# Mutating a nanobody against a Clostridia L,D-transpeptidase

The surface this nanobody covered was a stretch of strands and adjoining loops on an L,D-transpeptidase from a Clostridia bacterium. Isoleucine and tyrosine side chains gave it a hydrophobic middle, with charged residues around the rim. All structures and binding outcomes here were computed, and none was measured in an assay.

Target sequence: MSRVVIQLSKAQLRIEKEDGTSLVFPVGVGRPDSPTRTGTFEIIGKETGVKRSAGTRTIYISMYGKICGIFGTAQARAVGRPTTRGCIAMLNKDIEVIYDMVDVGDMVEIIP

Starting nanobody: EVQLVESGGGLVQAGGSLRLSCVASGIDVETKALAWYRQPPGNERDWVATILGSYRSVADSVKGRFTVSRDNAKNTLYLQMNSLEPEDTATYYCWDYLLDIWGQGTLVTVSS

Computed backbone of the complex, before any changes:
Amino acid sequence: MSRVVIQLSKAQLRIEKEDGTSLVFPVGVGRPDSPTRTGTFEIIGKETGVKRSAGTRTIYISMYGKICGIFGTAQARAVGRPTTRGCIAMLNKDIEVIYDMVDVGDMVEIIP
Amino acid sequence: EVQLVESGGGLVQAGGSLRLSCVASGIDVETKALAWYRQPPGNERDWVATILGSYRSVADSVKGRFTVSRDNAKNTLYLQMNSLEPEDTATYYCWDYLLDIWGQGTLVTVSS
């Protein structure tokens, strides 16, 4: 079971495996006018083959019952910055790594 | 082509019940992140319910009164609405999260 922490101020996702290894990736976070919610949220689903956005993976999280995603993107400008309407963007190559490290029921912590 | 078509709306007395249907084509409802939203007259769309796999959630304002479900064989999403109140009057939409596709909506009017 991996521990996922997204730090909004750094626009970074950190994932820590049970064996102590950790990885850090740049992410797109919510713009100031549409900020990403902070809290601890459950992963409720995962999906491959995101057709419209050229994304290769989506990890669905529940934010107080509403669906939000950590979603893949081919656009490098979308990560490392506050670029989204509130959900989390990752480069396709990066989300493909973490996709296999998380399962439904795992928690994602989102902090300032 | 992906289409979502809502039906089952109508005029109902307060305290009554109604079941809305959303028939999908071009996607399988079994595997997709789907939601019900509603738009009261003169207001913005509000989230009502989410379904993804076995995960289901409803907004606090309808908890205990509304239930989301699906029939995979009919490729149909349902919203069961019980104990209806005049405040539930709205156009109800189904929505596919990943594709950002909405149905045309079905009007529910709850009279006092």

Numbering runs sequentially along each chain and follows no antibody scheme. Mutations were always in the binder, and each mutant was built on and compared with the parent sequence, meaning the best design up to that point.

## CDR1 and CDR2 over the target's strands

The first mutant was T31K+K32Y, in CDR1. The binder's Thr31 had no steady contact, while Lys32 formed a salt bridge with the target's Glu47. What the pair produced was weaker predicted binding, and it was dropped. Tyr32 found no lasting partner, and Lys31 only grazed Glu47. Moving the positive charge along by one residue apparently failed to replace the salt bridge, though neither mutation was tested alone.

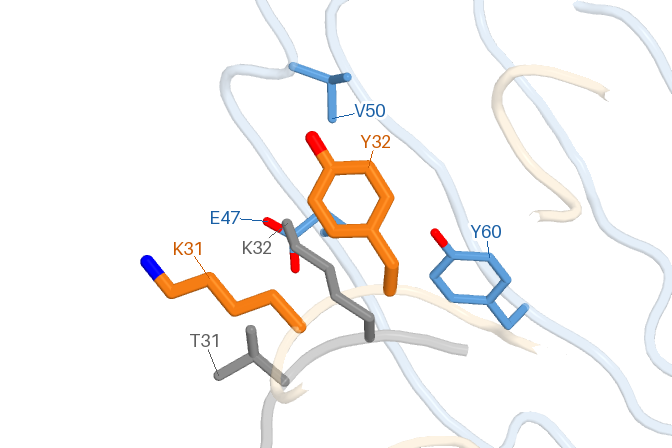
T31K+K32Y near the target's Glu47, Val50 and Tyr60, with old side chains in gray, new ones in orange and target residues in blue. Only one of the repeated predictions is pictured each time, with dashes for its possible hydrogen bonds; the discussion ignores those that don't recur across predictions.

A33L+S57N changed CDR1's Ala33, which rested on the target's Tyr60, and CDR2's Ser57, which lay against the target's Gly65. The predicted change in binding was a large decrease, so the parent sequence stayed. The mutant could not be placed reliably on the target. Both replacements added bulk where a small residue had sat close to the surface, and either might have crowded it.

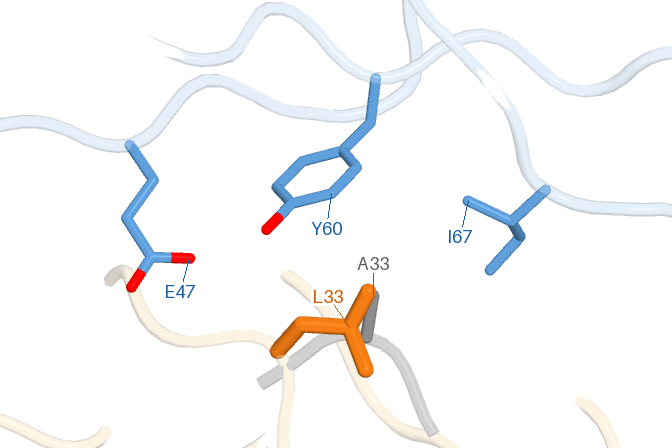
A33L with the target's Glu47, Tyr60 and Ile67.

Y55R replaced a CDR2 tyrosine that packed against the target's Ile44 and Ser62 and hydrogen-bonded to that serine. The prediction came back far worse, and the mutation was discarded. No dependable binding pose emerged. Arginine can donate hydrogen bonds, but its flexible, charged side chain was probably a poor substitute for an aromatic ring lying on isoleucine.

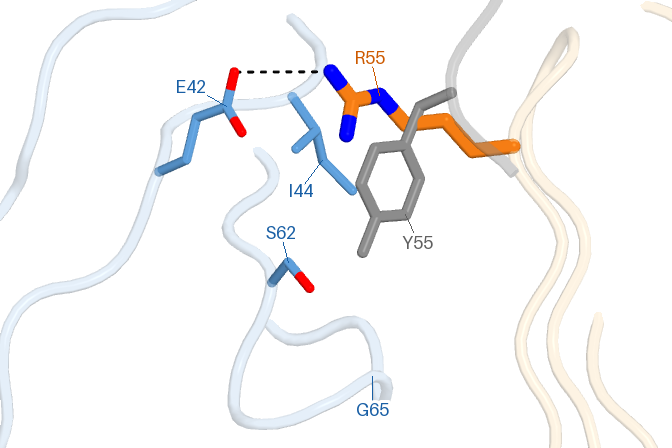
Y55R with the target's Glu42, Ile44, Ser62 and Gly65.

T50W+L98K spanned two loops. In CDR2, Thr50 hydrogen-bonded to the backbone of the target's Gly65 and touched Ile67; in CDR3, Leu98 leaned on the target's Glu47 and Val50. With these mutations on the binder, predicted binding fell far below the parent's, and neither was kept. The complex was too uncertain for contacts to be read. Tryptophan removed the threonine hydroxyl and needed much more room, while lysine put a charge beside a valine, so the blame could not be assigned.

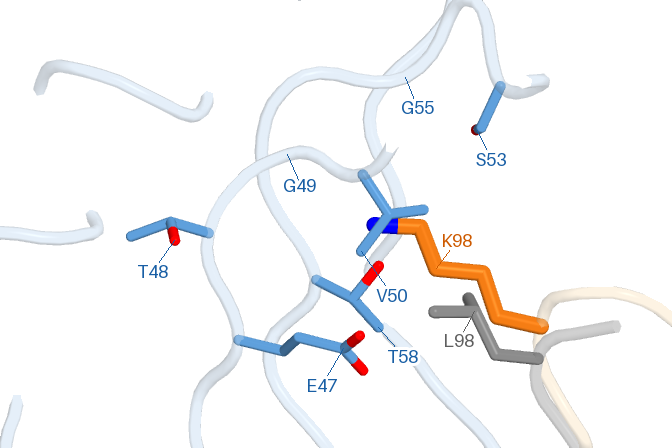
L98K with the target's Glu47, Thr48, Gly49, Val50, Ser53, Gly55 and Thr58.

A33Y put an aromatic ring where the binder's alanine had met the target's Tyr60. The result was much weaker predicted binding, and the parent sequence was retained. Tyr33 reached both Tyr60 and Ile67 on the target, but the whole nanobody shifted. Its Tyr55 picked up Ile67, and its Tyr97 gained packing and a backbone hydrogen bond with the target's Lys51. Meanwhile, framework residue Trp47 left the target's Gly65 and Lys66, and the binder's Thr50 lost its hydrogen bond to Gly65. The ring seemed to act as a wedge, making new contacts at the cost of more valuable ones.

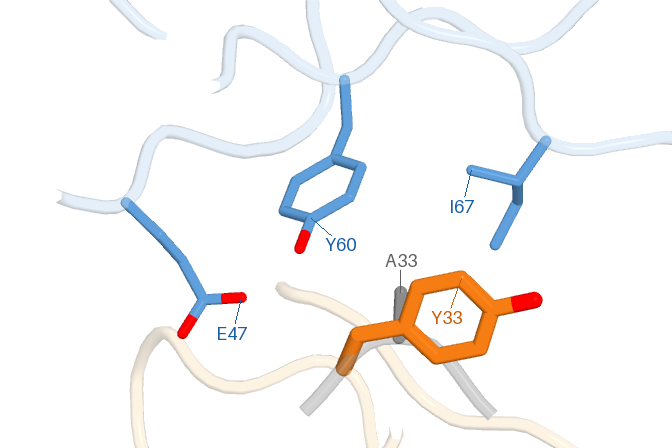
A33Y with the target's Glu47, Tyr60 and Ile67.

S57N was then tried alone, at the binder serine next to the target's Gly65. The computed change in binding was a decrease, and Ser57 stayed. Asn57 still lay against Gly65, so the contacts did not explain the loss. The drop was smaller than with A33L+S57N, which suggested that Leu33 had added damage of its own.

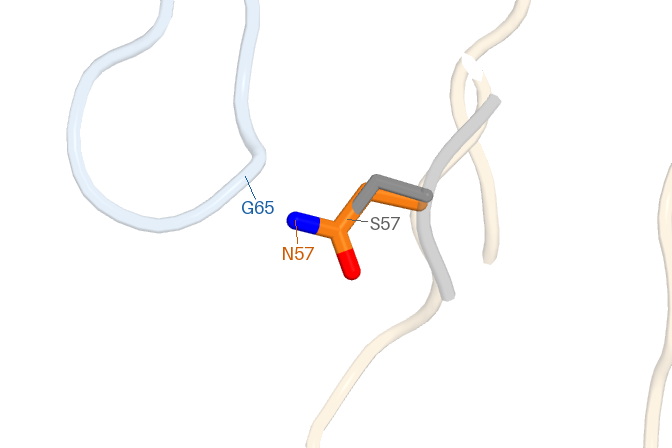
S57N beside the target's Gly65.

L52W enlarged the CDR2 leucine that sat on the target's Ile44 and Tyr60. The predicted verdict was far worse, and the mutant was set aside. It had no convincing docked position. Tryptophan is hydrophobic enough for such a patch, so the likelier problem was fitting its broad, rigid ring system there.

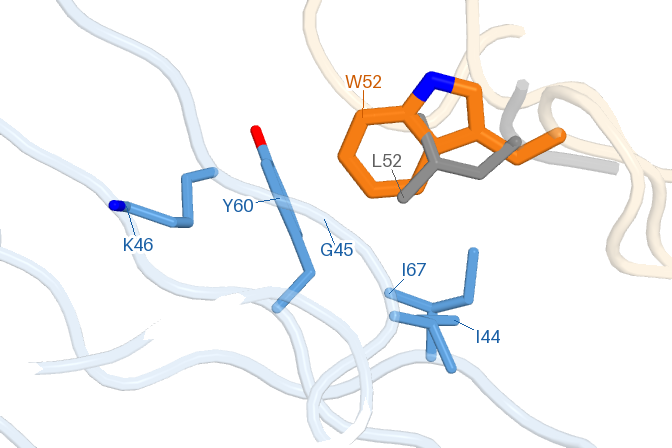
L52W with the target's Ile44, Gly45, Lys46, Tyr60 and Ile67.

G53R added a long, charged side chain at the neighboring CDR2 glycine, which had no steady contact with the target. Predicted binding was about level with the parent's, and the mutation was not carried forward. Arg53 did not engage the target either, and presumably remained in solvent.

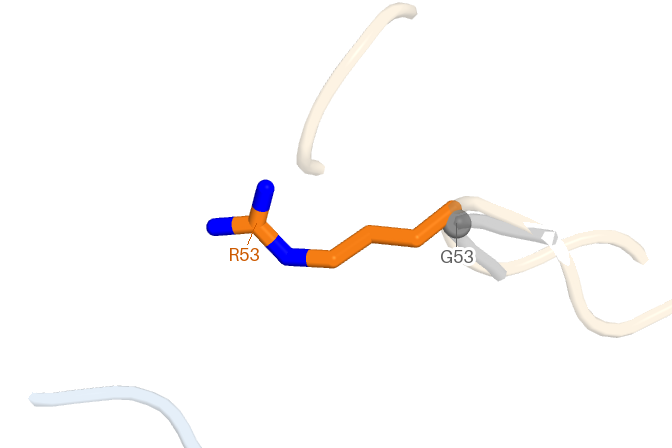
G53R, with no target residue close enough to be drawn.

Y55M returned to the binder tyrosine that covered the target's Ile44 and hydrogen-bonded to Ser62. It gave much weaker predicted binding and was rejected. The modelling settled on no trustworthy pose. Since neither polar arginine nor hydrophobic methionine could stand in, this position probably needed tyrosine's flat ring, its hydroxyl, or both.

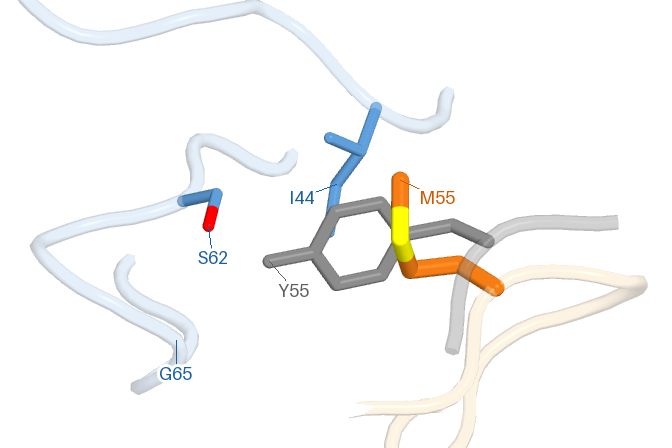
Y55M with the target's Ile44, Ser62 and Gly65.

A33V was a smaller step up from the binder alanine facing the target's Tyr60. The predicted change was a steep decrease, leaving the parent sequence in place. Again the binder's placement was unresolved. Valine branches right next to the backbone, and even that much extra width may have been too much here.

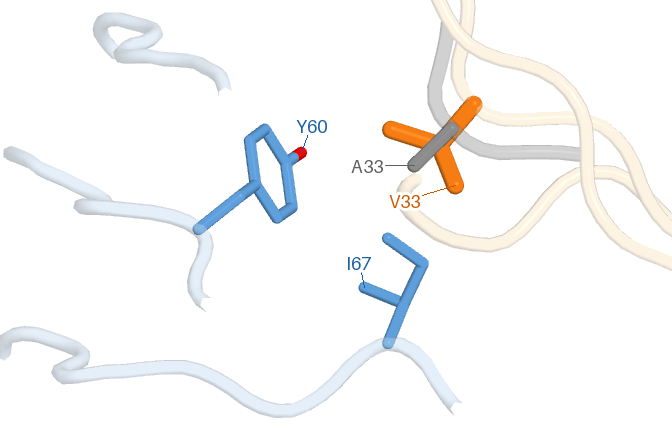
A33V with the target's Tyr60 and Ile67.

## CDR3 and its neighbors in the interface

T50L+I101V altered the binder's Thr50, with its hydrogen bond to the target's Gly65 and contact with Ile67, and CDR3's Ile101, which only brushed the target's Arg52. The prediction was far worse, and both mutations were dropped. No reliable complex was obtained. Thr50 was the stronger suspect, because leucine cannot make its side-chain hydrogen bond and Ile101 was peripheral, but position 50 was never mutated alone.

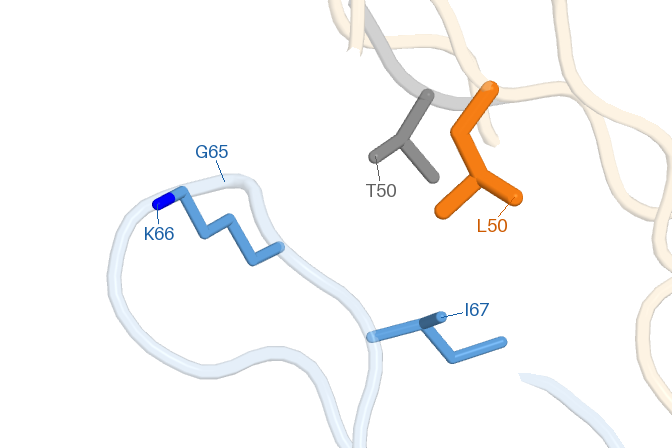
T50L with the target's Gly65, Lys66 and Ile67.

A33P+L98A changed the binder alanine on the target's Tyr60 and the binder leucine on the target's Glu47 and Val50. Predicted binding went up, and this mutant became the parent sequence. Pro33 packed against Ile67 as well as Tyr60, while Ala98 made only glancing contact with Glu47, Val50 and Tyr60. Proline's ring folds back onto the backbone, so it may have filled space without projecting as valine, leucine or tyrosine would. Trimming position 98 could also have let the binder sit more comfortably. The gain belonged to the pair, as neither mutation was isolated.

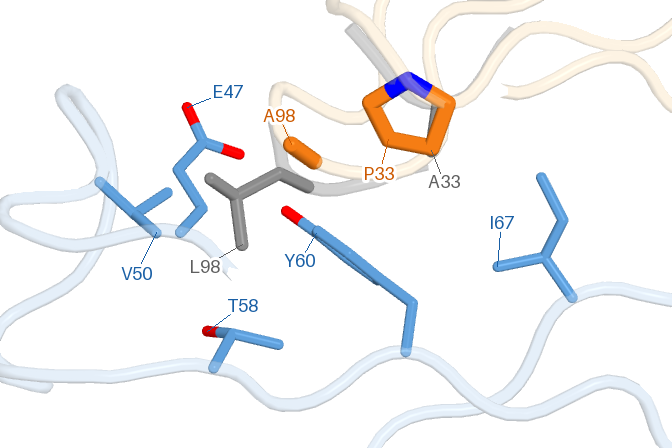
A33P+L98A with the target's Glu47, Val50, Thr58, Tyr60 and Ile67.

Y97L replaced the CDR3 tyrosine that packed on the target's Tyr60, Ile67 and Cys68 and hydrogen-bonded to the backbone of Gly69. What it produced was much weaker predicted binding, so Tyr97 was kept. Leu97 still touched Tyr60 and Ile67 and also reached the target's Phe71, but the Cys68 contact and the hydrogen bond were gone. Hydrophobic contact alone apparently could not replace a ring that also delivered a hydroxyl to the target's backbone.

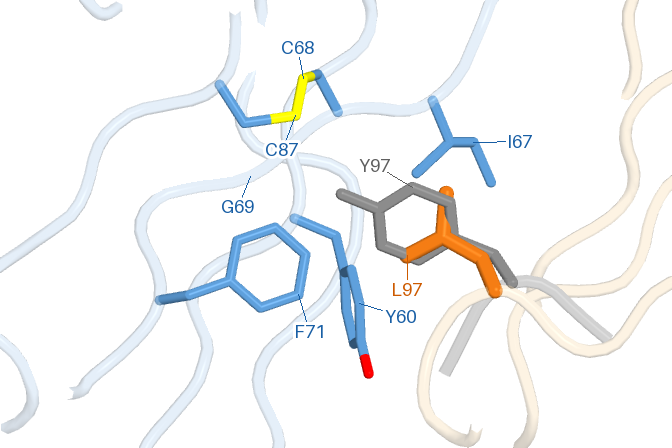
Y97L with the target's Tyr60, Ile67, Cys68, Gly69, Phe71 and Cys87.

## The target's Ile44, Tyr60 and their surroundings

L52R targeted the binder leucine that, in this parent, lay across the target's Ile44, Gly45 and Tyr60. The computed change in binding was a large decrease, and the mutation went no further. The nanobody had no well-defined position on the target. Burying a charge against this largely nonpolar patch was probably costly, and the target's nearby Lys46 offered no complementary charge.

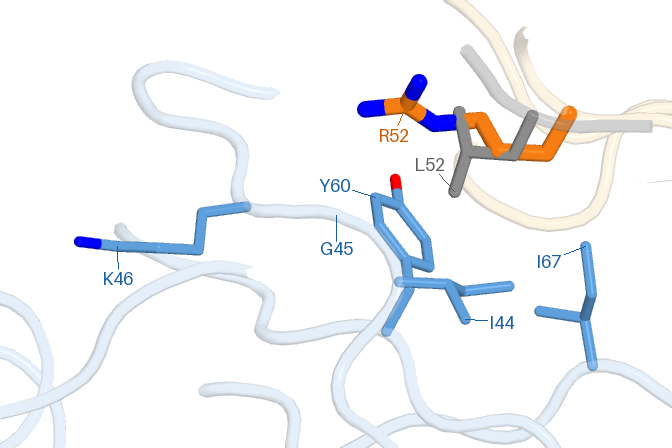
L52R with the target's Ile44, Gly45, Lys46, Tyr60 and Ile67.

A98V added bulk to the CDR3 alanine that skimmed the target's Glu47, Val50 and Tyr60. The predicted verdict was worse, and Ala98 remained. Val98 packed on Tyr60, but the binder's Tyr97 lost Tyr60, Cys68 and its hydrogen bond to Gly69, bonding instead to the backbone of the target's Ile67. The binder's Leu52 gained contact with Ile67, and its Asp100 formed a salt bridge with the target's Arg85. Those additions did not compensate, probably because valine had pushed Tyr97 out of its preferred seat.

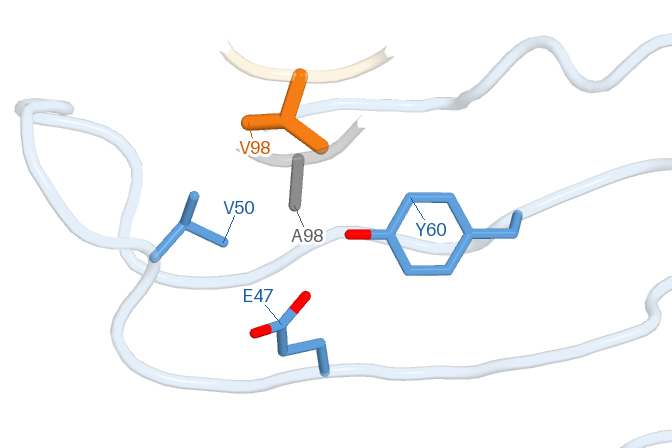
A98V with the target's Glu47, Val50 and Tyr60.

L52M swapped the binder's leucine over the target's Ile44, Gly45 and Tyr60 for an unbranched side chain of similar size. Predicted binding rose above the parent's, and the mutation was carried forward. Met52 kept the same partners. Elsewhere, the binder's Tyr55 gained contact with the target's Glu42, and its Asp100 packed against the target's Arg52 and formed a salt bridge with it. The binder's Ser57 left Gly65, and its Leu99 left Arg52. Flexible, uncharged methionine may have followed the surface as tryptophan and arginine could not, letting the surrounding loops settle differently.

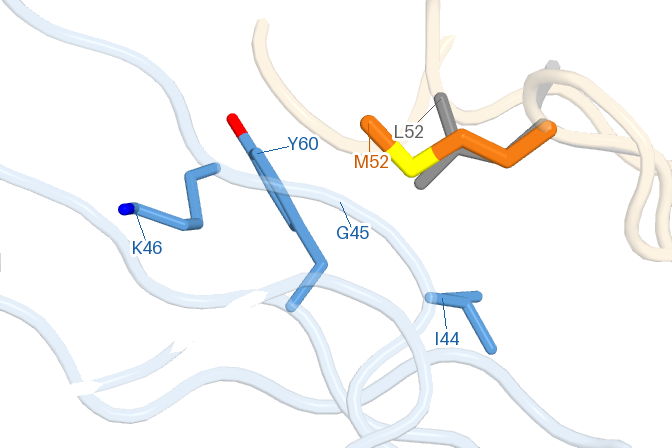
L52M with the target's Ile44, Gly45, Lys46 and Tyr60.

## The whole interface

The best design overall was A33P+L52M+L98A. It was predicted to bind far better than the starting nanobody, and its interface was modelled with confidence.

Final nanobody: EVQLVESGGGLVQAGGSLRLSCVASGIDVETKPLAWYRQPPGNERDWVATIMGSYRSVADSVKGRFTVSRDNAKNTLYLQMNSLEPEDTATYYCWDYALDIWGQGTLVTVSS

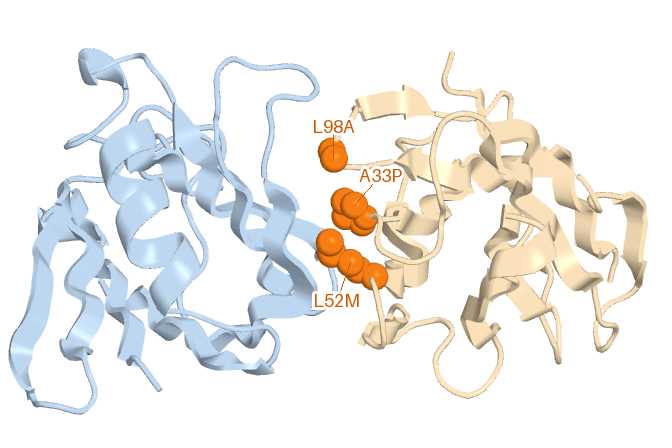
The final complex, with the target in pale blue, the binder in pale orange and side chains that differ from the start as orange spheres.

The predictions favored a close, mostly nonpolar fit over the target's Ile44, Tyr60 and Ile67. On the binder, that meant flexible methionine at 52 and compact residues at 33 and 98, best as proline and alanine together. They also favored tyrosines at 55 and 97, each combining ring packing with a hydrogen bond, to the target's Ser62 and Gly69 backbone respectively.

Around that core, the best model kept the binder's Thr50 hydrogen-bonded to the target's Gly65 and its Trp47 against Gly65 and Lys66. At the rim, the binder's Lys32 and Asp100 paired with the target's Glu47 and Arg52, and its Leu99 rested on the target's Lys51.

The predictions argued against branched or bulky residues at binder position 33, tryptophan or arginine at 52, asparagine at 57, valine in place of Ala98, and replacing Tyr55 or Tyr97. Changing Thr50 or Lys32 also looked risky, on evidence from double mutants only. Extra contacts were disfavored when they came at the expense of the hydrogen bonds to the target's Gly65 or Gly69 backbone.